Antibody Fv variants against a DUF2171 domain-containing protein

The target is a DUF2171 domain-containing protein from Pseudomonadota, with this sequence: MTEKIQAGFMAFLVDGKDGIGAIREVTPTSLVLYVENAGEFVVPLSAVKDVHSQKVLLKPELLDKRILAAIGHVHDSEDPKLVG

The starting Fv, numbered sequentially along its heavy (H:) and light (L:) chains, is: VH: QVQLQQSDAELVKPGASVKISCKASGYTDPYYIIHWVKQKPEQGLEWIGYIIVHNGYAKYNEKFKGKATLTADKSSSTAYMQLNSLTSEDSAVYFCKMAPHEYWGQGTTLTVSS VL: DIVMTQSQKFMSTSLGNRVSVTCKASQNVENFLAWFQQKPGQSPKTLIYSASNRASGVPDRFTGSGSGTDFTLTINNVQSEDLAEYFCQQSFSSTETFGGGTKLEIK

Backbone model:
């Protein structure tokens, strides 16, 4: 059962991995997300994959590329070229 | 390439209202926040609040509720701050700041003269 | 409100030196801490976000450290253009607050 998103929930890209940040504000159409290594972002609710146990699982393909870069070496392949 | 352009300095009388604008140019992502910050000489910086431009959702420092009203026009990429019932304590430089990207506007000086 | 304290209002140094600007939070703010530089007559400029991450275009002689309640901005190899006021800000709580500022002067 998906629970209602609240401020203070931890955000994740992969369930069972380290969180990438925290939900700071919930609005009718978007979230304010603080990413530990990239600062403050606005994320549409459509980018939420699942919510459980005070965790928000996000769809990486719908996130700002700076969020993905800040989490480290999350790239499409072992090739260091960026996918634009 | 992203710039925040604020409206010109204002000189107003006590009791009036003023509306300060902050226009973002060179930014195409509709999902961003404009923060507003007050700076009085020698008193440092105070956070007023922010607005999420794409949906108009605003959050305020409790100290500024009733004083400040934040609005946005996403079609023009412009955020607005209206300050009401002006007194000399409202005389300050007001800055806007974008998140993400951490761009700052140039500041708008407000002088409330009795 | 979380009170952000910069105990040194003024600091004086010489070109090429290292200086450290400190900031203390009245409550745990984790790493939701930013540093700003403001030169006279200018808008603030973001130096550091999330306690230790340099903003785009900020020289690597600026470094941020700390977490929780104790934070430090270190300026290595101080340059003449570093004469400014430096502020910390927490964004952990629903009301964001700034430190009182530290003015850096060069002898």
């Amino acid at each position: 059962m998906t629970e209602k998103i609240q401020a203070g929930f931890m955000a994740f890209l992969v369930d069972g991995k380290d969180g990438i940040g925290a939900i700071r504000e919930v609005t009718p159409t978007s979230l304010v997300l603080y990413v530990e290594n990239a600062g403050e972002f606005v994320v549409p609710l459509s980018a939420v994959k699942d919510v459980h146990s005070q965790k928000v699982l996000l769809k990486p393909e719908l996130l700002d590329k700076r969020i993905l870069a800040a989490i480290g070496h999350v790239h499409d392949s072992e090739d260091p070229k960026l996918v634009g | 390439q992203v710039q925040l352009q604020q409206s010109d300095a204002e000189l107003v009388k006590p009791g009036a209202s003023v509306k300060i604008s902050c226009k973002a140019s060179g930014y195409t992502d509709p999902y961003y926040i404009i923060h507003w910050v007050k700076q009085k000489p020698e008193q440092g910086l105070e956070w007023i609040g922010y607005i999420i431009v794409h949906n108009g959702y605003a959050k305020y420092n409790e100290k500024f509720k009733g004083k400040a009203t934040l609005t946005a026009d996403k079609s023009s990429s412009t955020a607005y701050m209206q300050l009401n019932s002006l007194t000399s304590e409202d005389s300050a430089v007001y800055f806007c700041k974008m998140a993400p990207h951490e761009y700052w506007g140039q500041g708008t000086t407000l002088t409330v003269s009795s | 409100d979380i009170v952000m304290t910069q105990s040194q209002k003024f600091m004086s140094t010489s070109l090429g030196n290292r200086v450290s600007v400190t900031c203390k939070a009245s409550q745990n703010v984790e790493n939701f801490l930013a540093w700003f530089q403001q030169k006279p007559g200018q808008s603030p400029k973001t130096l550091i976000y999330s306690a230790s991450n340099r903003a785009s275009g900020v020289p690597d002689r600026f470094t941020g450290s700390g977490s929780g309640t104790d934070f430090t901005l270190t300026i290595n190899n101080v340059q003449s253009e570093d004469l400014a006021e430096y502020f910390c800000q927490q964004s952990f709580s629903s009301t964001e607050t700034f430190g009182g500022g530290t003015k850096l002067e060069i002898k």

All structures and binding effects here are computed predictions rather than measurements.

The first variant is H:P100V, at a CDR-H3 proline resting against the target's F41 (target residues carry no prefix). Predicted affinity falls sharply, and the Fv cannot be placed reliably. Proline restricts the backbone, so valine may keep the hydrophobic character but lose the loop's shape.

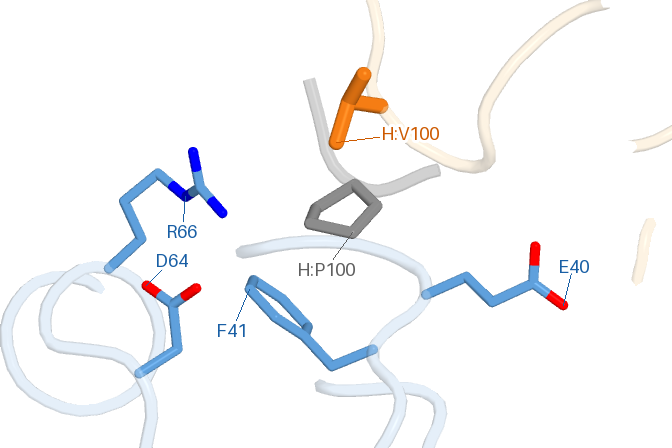
H:P100V laid onto the incumbent's pose near E40, F41, D64 and R66, with the old side chain gray, the new one orange and target residues blue. Each close-up shows one of several predicted models, with close polar atoms joined by dashes; some don't hold up in repeat predictions, and the text doesn't count them.

Next comes H:Y57Q+L:E96M. The CDR-H2 tyrosine hydrogen-bonds to E25 and lies against E25 and T27, while the CDR-L3 glutamate sits near the like-charged E40. The pair underperforms badly in silico, leaving the binding mode uncertain. Losing the ring could outweigh any relief of repulsion, but the two effects cannot be separated.

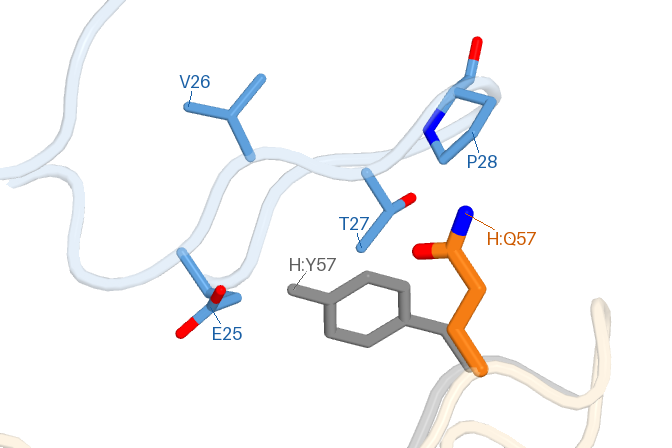
H:Y57Q overlaid on the incumbent's pose beside E25, V26, T27 and P28.

H:Y32T replaces a CDR-H1 tyrosine that only grazes V42. It is predicted to bind far worse, with no dependable placement. So faint a contact does not explain the loss; perhaps the ring supports the surrounding loops.

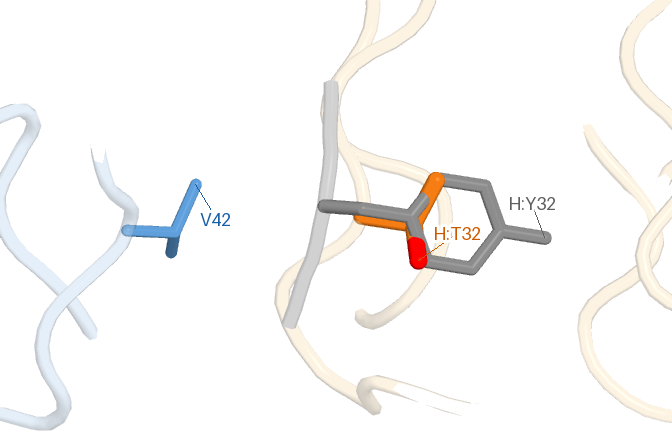
H:Y32T overlaid on the incumbent's pose, with V42.

H:P100E+L:S93G changes the proline against F41 and a CDR-L3 serine that brushes R24. The variant is predicted to diminish binding severely, and its orientation is unresolved. As with valine, the missing proline is a plausible cause, though the glycine may contribute.

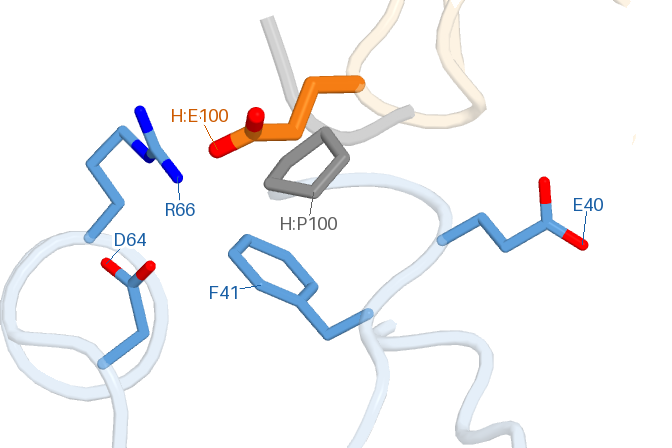
H:P100E overlaid on the incumbent's pose near E40, F41, D64 and R66.

H:Y57I changes only the tyrosine lying over E25 and T27. Predicted affinity falls steeply, and no trustworthy complex emerges. Isoleucine offers neither a flat face nor a hydroxyl for E25, which suggests that hydrophobicity is not enough.

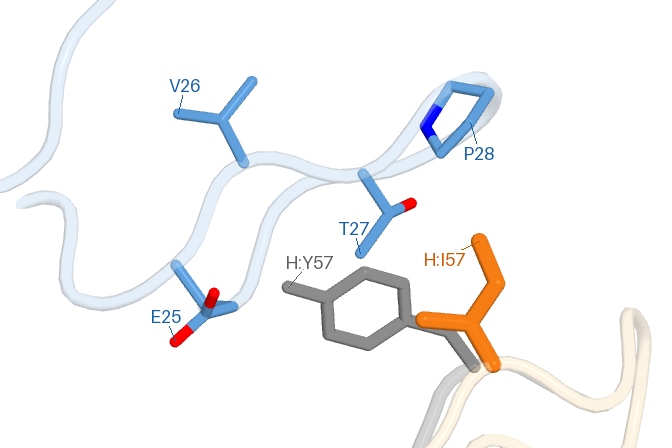
H:Y57I overlaid on the incumbent's pose beside E25, V26, T27 and P28.

H:H54D+H:A58T alters two CDR-H2 residues, a histidine hydrogen-bonded to S30 and an alanine with no consistent target contact. This pair outperforms the starting Fv in silico and becomes the incumbent. H:D54 merely skims T29, and H:T58 makes no lasting contact. H:I33 also loses its packing with E40, and L:S50 its hydrogen bond to the E36 backbone. These contacts do not account for the gain, and neither mutation can be credited alone.

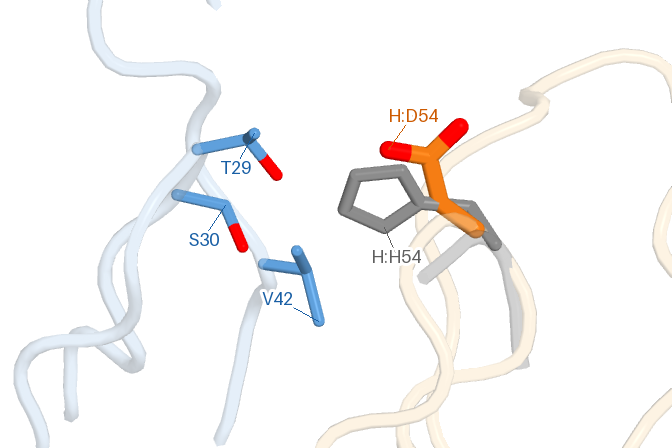
H:H54D with T29, S30 and V42.

On that background, H:Y57V puts a small branched residue in place of the tyrosine bonded to E25. It underperforms heavily in silico, with no well-defined binding mode. Like isoleucine, valine probably cannot span E25 and T27, and it offers no hydrogen bond.

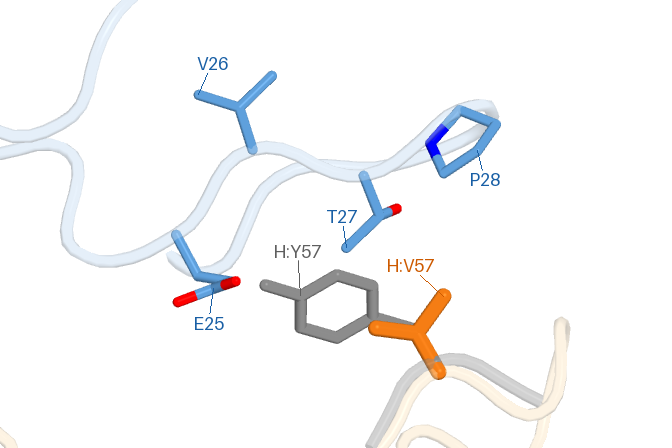
H:Y57V beside E25, V26, T27 and P28.

H:Y50P+H:I52T replaces a CDR-H2 tyrosine in light contact with E25 and V32, and an isoleucine seated against V42. The Fv is predicted to bind much worse, and its position becomes uncertain. Proline could distort the strand entering the loop, and threonine is a smaller, more polar partner for V42. Either might be responsible.

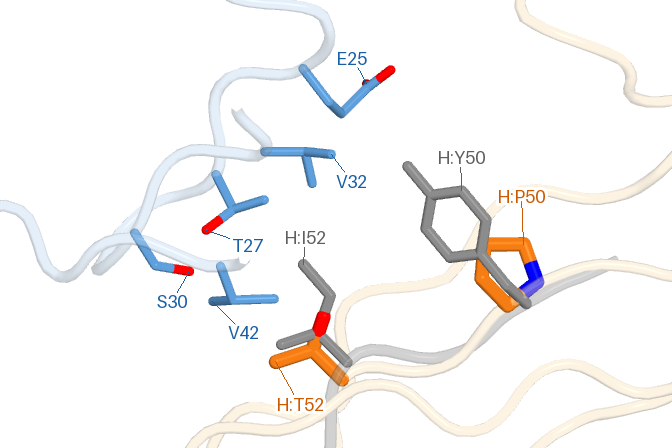
H:Y50P+H:I52T overlaid on the incumbent's pose near E25, T27, S30, V32 and V42.

H:E102G removes a CDR-H3 side chain with no persistent target contact. Predicted affinity falls. The glycine makes no steady contact either, and H:I33 actually regains its packing with E40. The cause may be indirect, such as a looser loop or the loss of negative charge in the vicinity of R66.

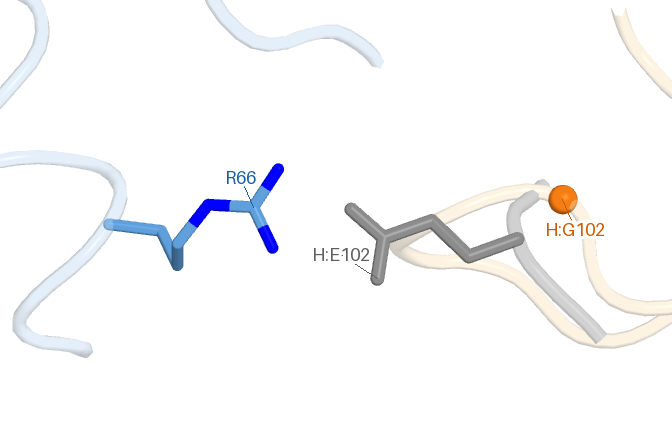
H:E102G with R66.

L:S91I+L:E96R changes two CDR-L3 residues, a serine whose backbone hydrogen-bonds to R24 and the glutamate close to E40. The combination is predicted to boost binding and takes over as incumbent. L:I91 keeps the backbone bond and adds packing with Y34, while L:R96 forms a salt bridge with E40, despite lying near the positive R24. In CDR-L2, L:S50 now meets Y34, and both it and L:N53 bond to the E36 backbone, although H:Y27 loses a hydrogen bond to R66. Turning repulsion into attraction and covering an aromatic ring are both plausible benefits, but their shares are unknown.

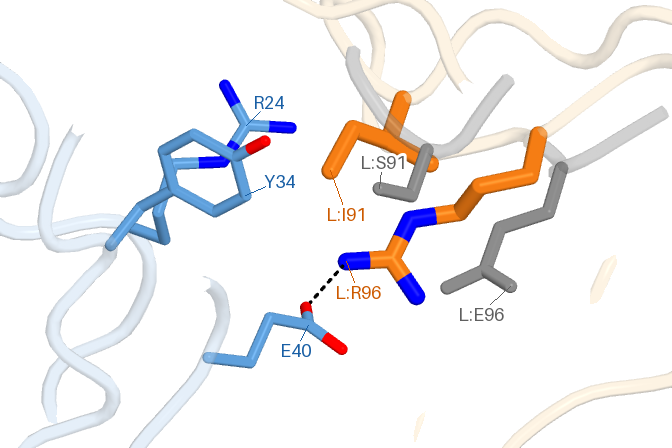
L:S91I+L:E96R with R24, Y34 and E40.

H:Y57R+L:S93D replaces the tyrosine over E25 and T27, along with the serine at the edge of R24. It is predicted to diminish binding greatly. H:R57 contacts T27 and makes a salt bridge with E25, but H:K59 loses its own bridge to that glutamate, so the arginine may simply displace an existing partner. L:D93 finds no stable contact. L:Y49 and L:S50 also give up interactions with N37 and Y34, respectively, which new packing by H:I52 and L:N53 apparently does not offset.

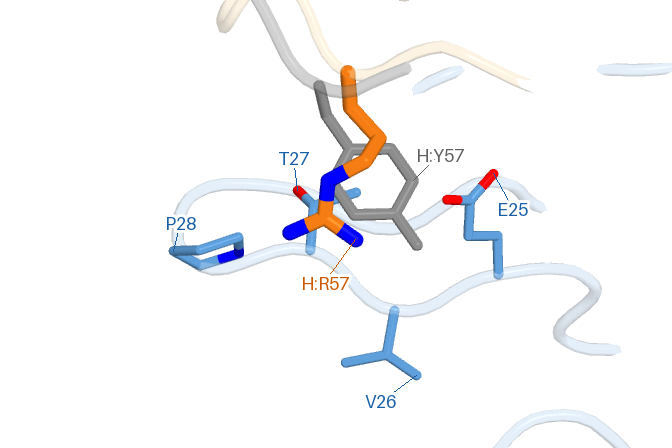
H:Y57R beside E25, V26, T27 and P28.

H:H101G removes a CDR-H3 histidine that both hydrogen-bonds to R66 and leans against it. The variant is predicted to bind better and is the new incumbent. Glycine hardly reaches R66, but H:Y27 recovers its bond to that arginine and H:I33 packs with E40 again. L:S50 shifts its packing from Y34 to E36, and L:N53 loses a bond to N37. The histidine may have crowded R66, or glycine may let the short loop settle more comfortably.

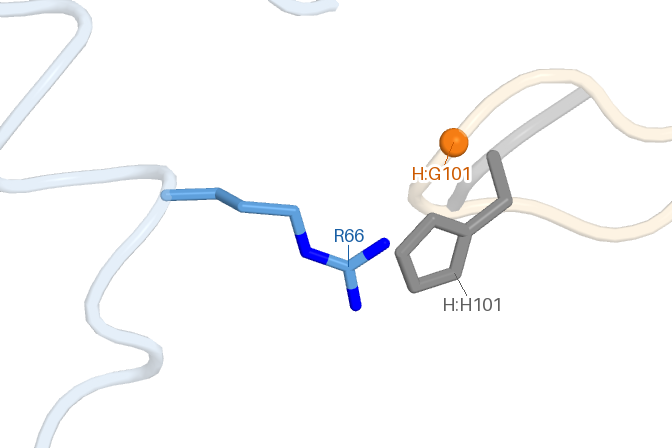
H:H101G with R66.

H:Y57R now appears alone, again replacing the tyrosine that covers E25 and T27. It underperforms the incumbent in silico. The arginine lies along both residues and forms a salt bridge with E25. H:I52 gains contact with V32 and H:D54 bonds to T29 and S30, while H:N55 lets go of S30. Even a complementary charge seems a poor substitute for the rigid ring and its hydroxyl. The loss is smaller than when L:S93D accompanied it, but the background has changed too.

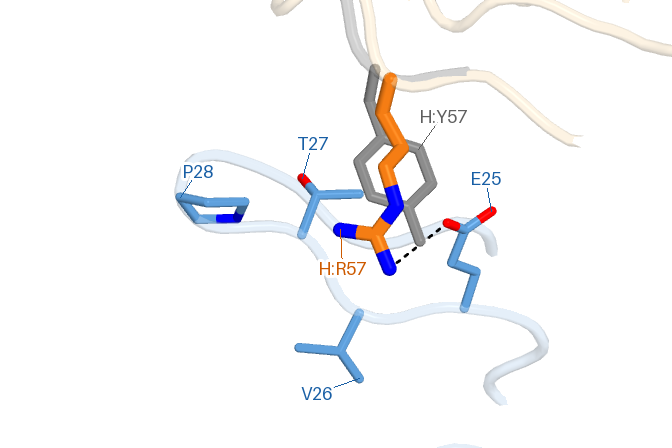
H:Y57R as a lone mutation, with E25, V26, T27 and P28.

H:Y31R+H:Y103F changes a CDR-H1 tyrosine lying across V42 and P44, and a CDR-H3 tyrosine in marginal contact with R66. Predicted affinity is essentially unchanged, and the incumbent stays. H:R31 covers the same residues, probably using the aliphatic part of its side chain, while H:F103 has no regular contact with the target.

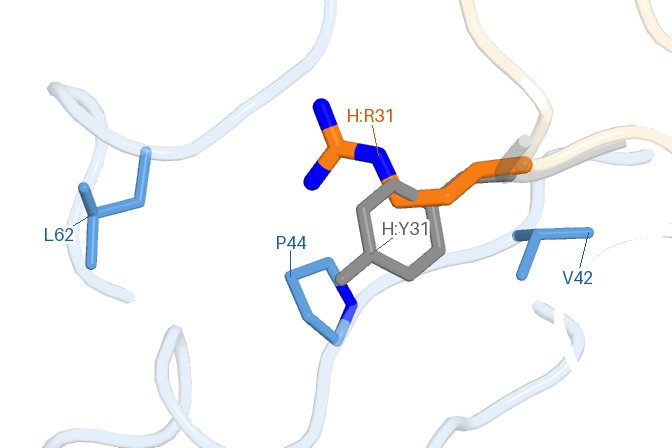
H:Y31R with V42, P44 and L62.

H:Y27L+L:S50G replaces the CDR-H1 tyrosine bonded to R66 and a CDR-L2 serine that nestles against E36, hydrogen-bonds to its backbone and uses its own backbone to bond to Y34. The variant performs about as well as the incumbent in silico and is not carried forward. H:L27 no longer engages the target, and L:G50 keeps only the bond to Y34. The lost contacts seem dispensable, unless opposing effects cancel.

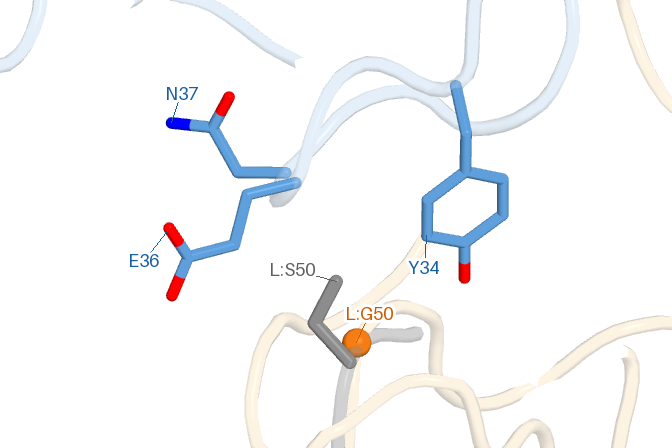
L:S50G with Y34, E36 and N37.

L:S50R puts a long, charged side chain in place of that serine between Y34 and E36. It is predicted to bind worse. Arginine lies against both residues but forms no salt bridge with E36. The serine's hydrogen bonds disappear, as does the bond from L:N53 to the E36 backbone. Since glycine was tolerated in the previous pair, bulk is the likely problem.

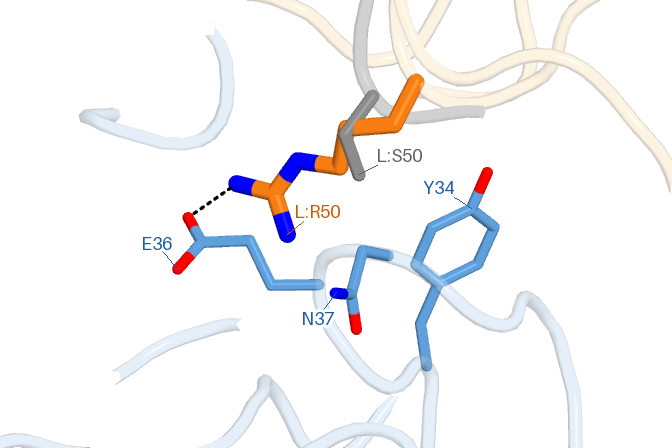
L:S50R with Y34, E36 and N37.

The best design overall is H:H54D+H:A58T+H:H101G+L:S91I+L:E96R, which has a confidently modelled interface and is predicted to bind far better than the starting Fv. Its sequence is: VH: QVQLQQSDAELVKPGASVKISCKASGYTDPYYIIHWVKQKPEQGLEWIGYIIVDNGYTKYNEKFKGKATLTADKSSSTAYMQLNSLTSEDSAVYFCKMAPGEYWGQGTTLTVSS VL: DIVMTQSQKFMSTSLGNRVSVTCKASQNVENFLAWFQQKPGQSPKTLIYSASNRASGVPDRFTGSGSGTDFTLTINNVQSEDLAEYFCQQIFSSTRTFGGGTKLEIK

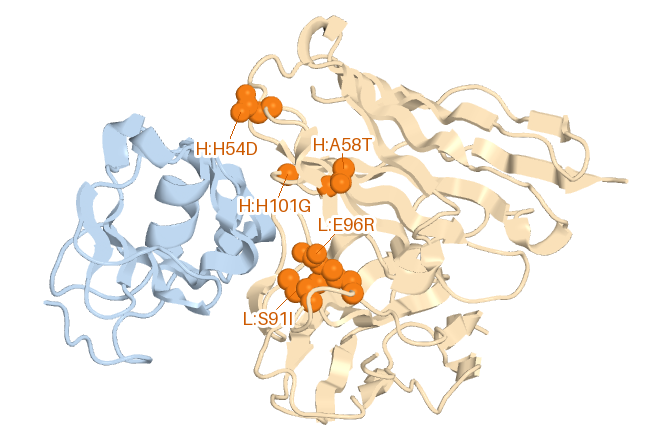
The final complex, with the target pale blue, the Fv pale orange and the side chains that differ from the start as orange spheres.

The predictions favor a binder that covers the target's exposed strands with nonpolar side chains and matches the charges among them. E25 and T27 want the tyrosine at H:57, with H:K59 pairing with E25 and H:N55 hydrogen-bonding to T27, T29 and S30. V32, V42 and P44 take nonpolar contact from H:I33, H:I52 and H:31, where arginine appears to serve as well as tyrosine. F41 is best met by proline at H:100. E40 is served by a hydrogen bond from H:H35 and a positive charge at L:96, and Y34 by L:F32 and L:I91, though the mutations at L:91 and L:96 were only favored as a pair. R24 bonds to the backbone of L:I91 and L:F92. Small residues suit the edges, with glycine at H:101 beside R66 and serine or glycine at L:50 beside E36.

The predictions argue against replacing H:Y57 or H:P100, putting bulk at L:50, or combining H:Y50P with H:I52T. They also favor keeping H:Y32 and H:E102, which make little or no contact with the target but may support the loops that do.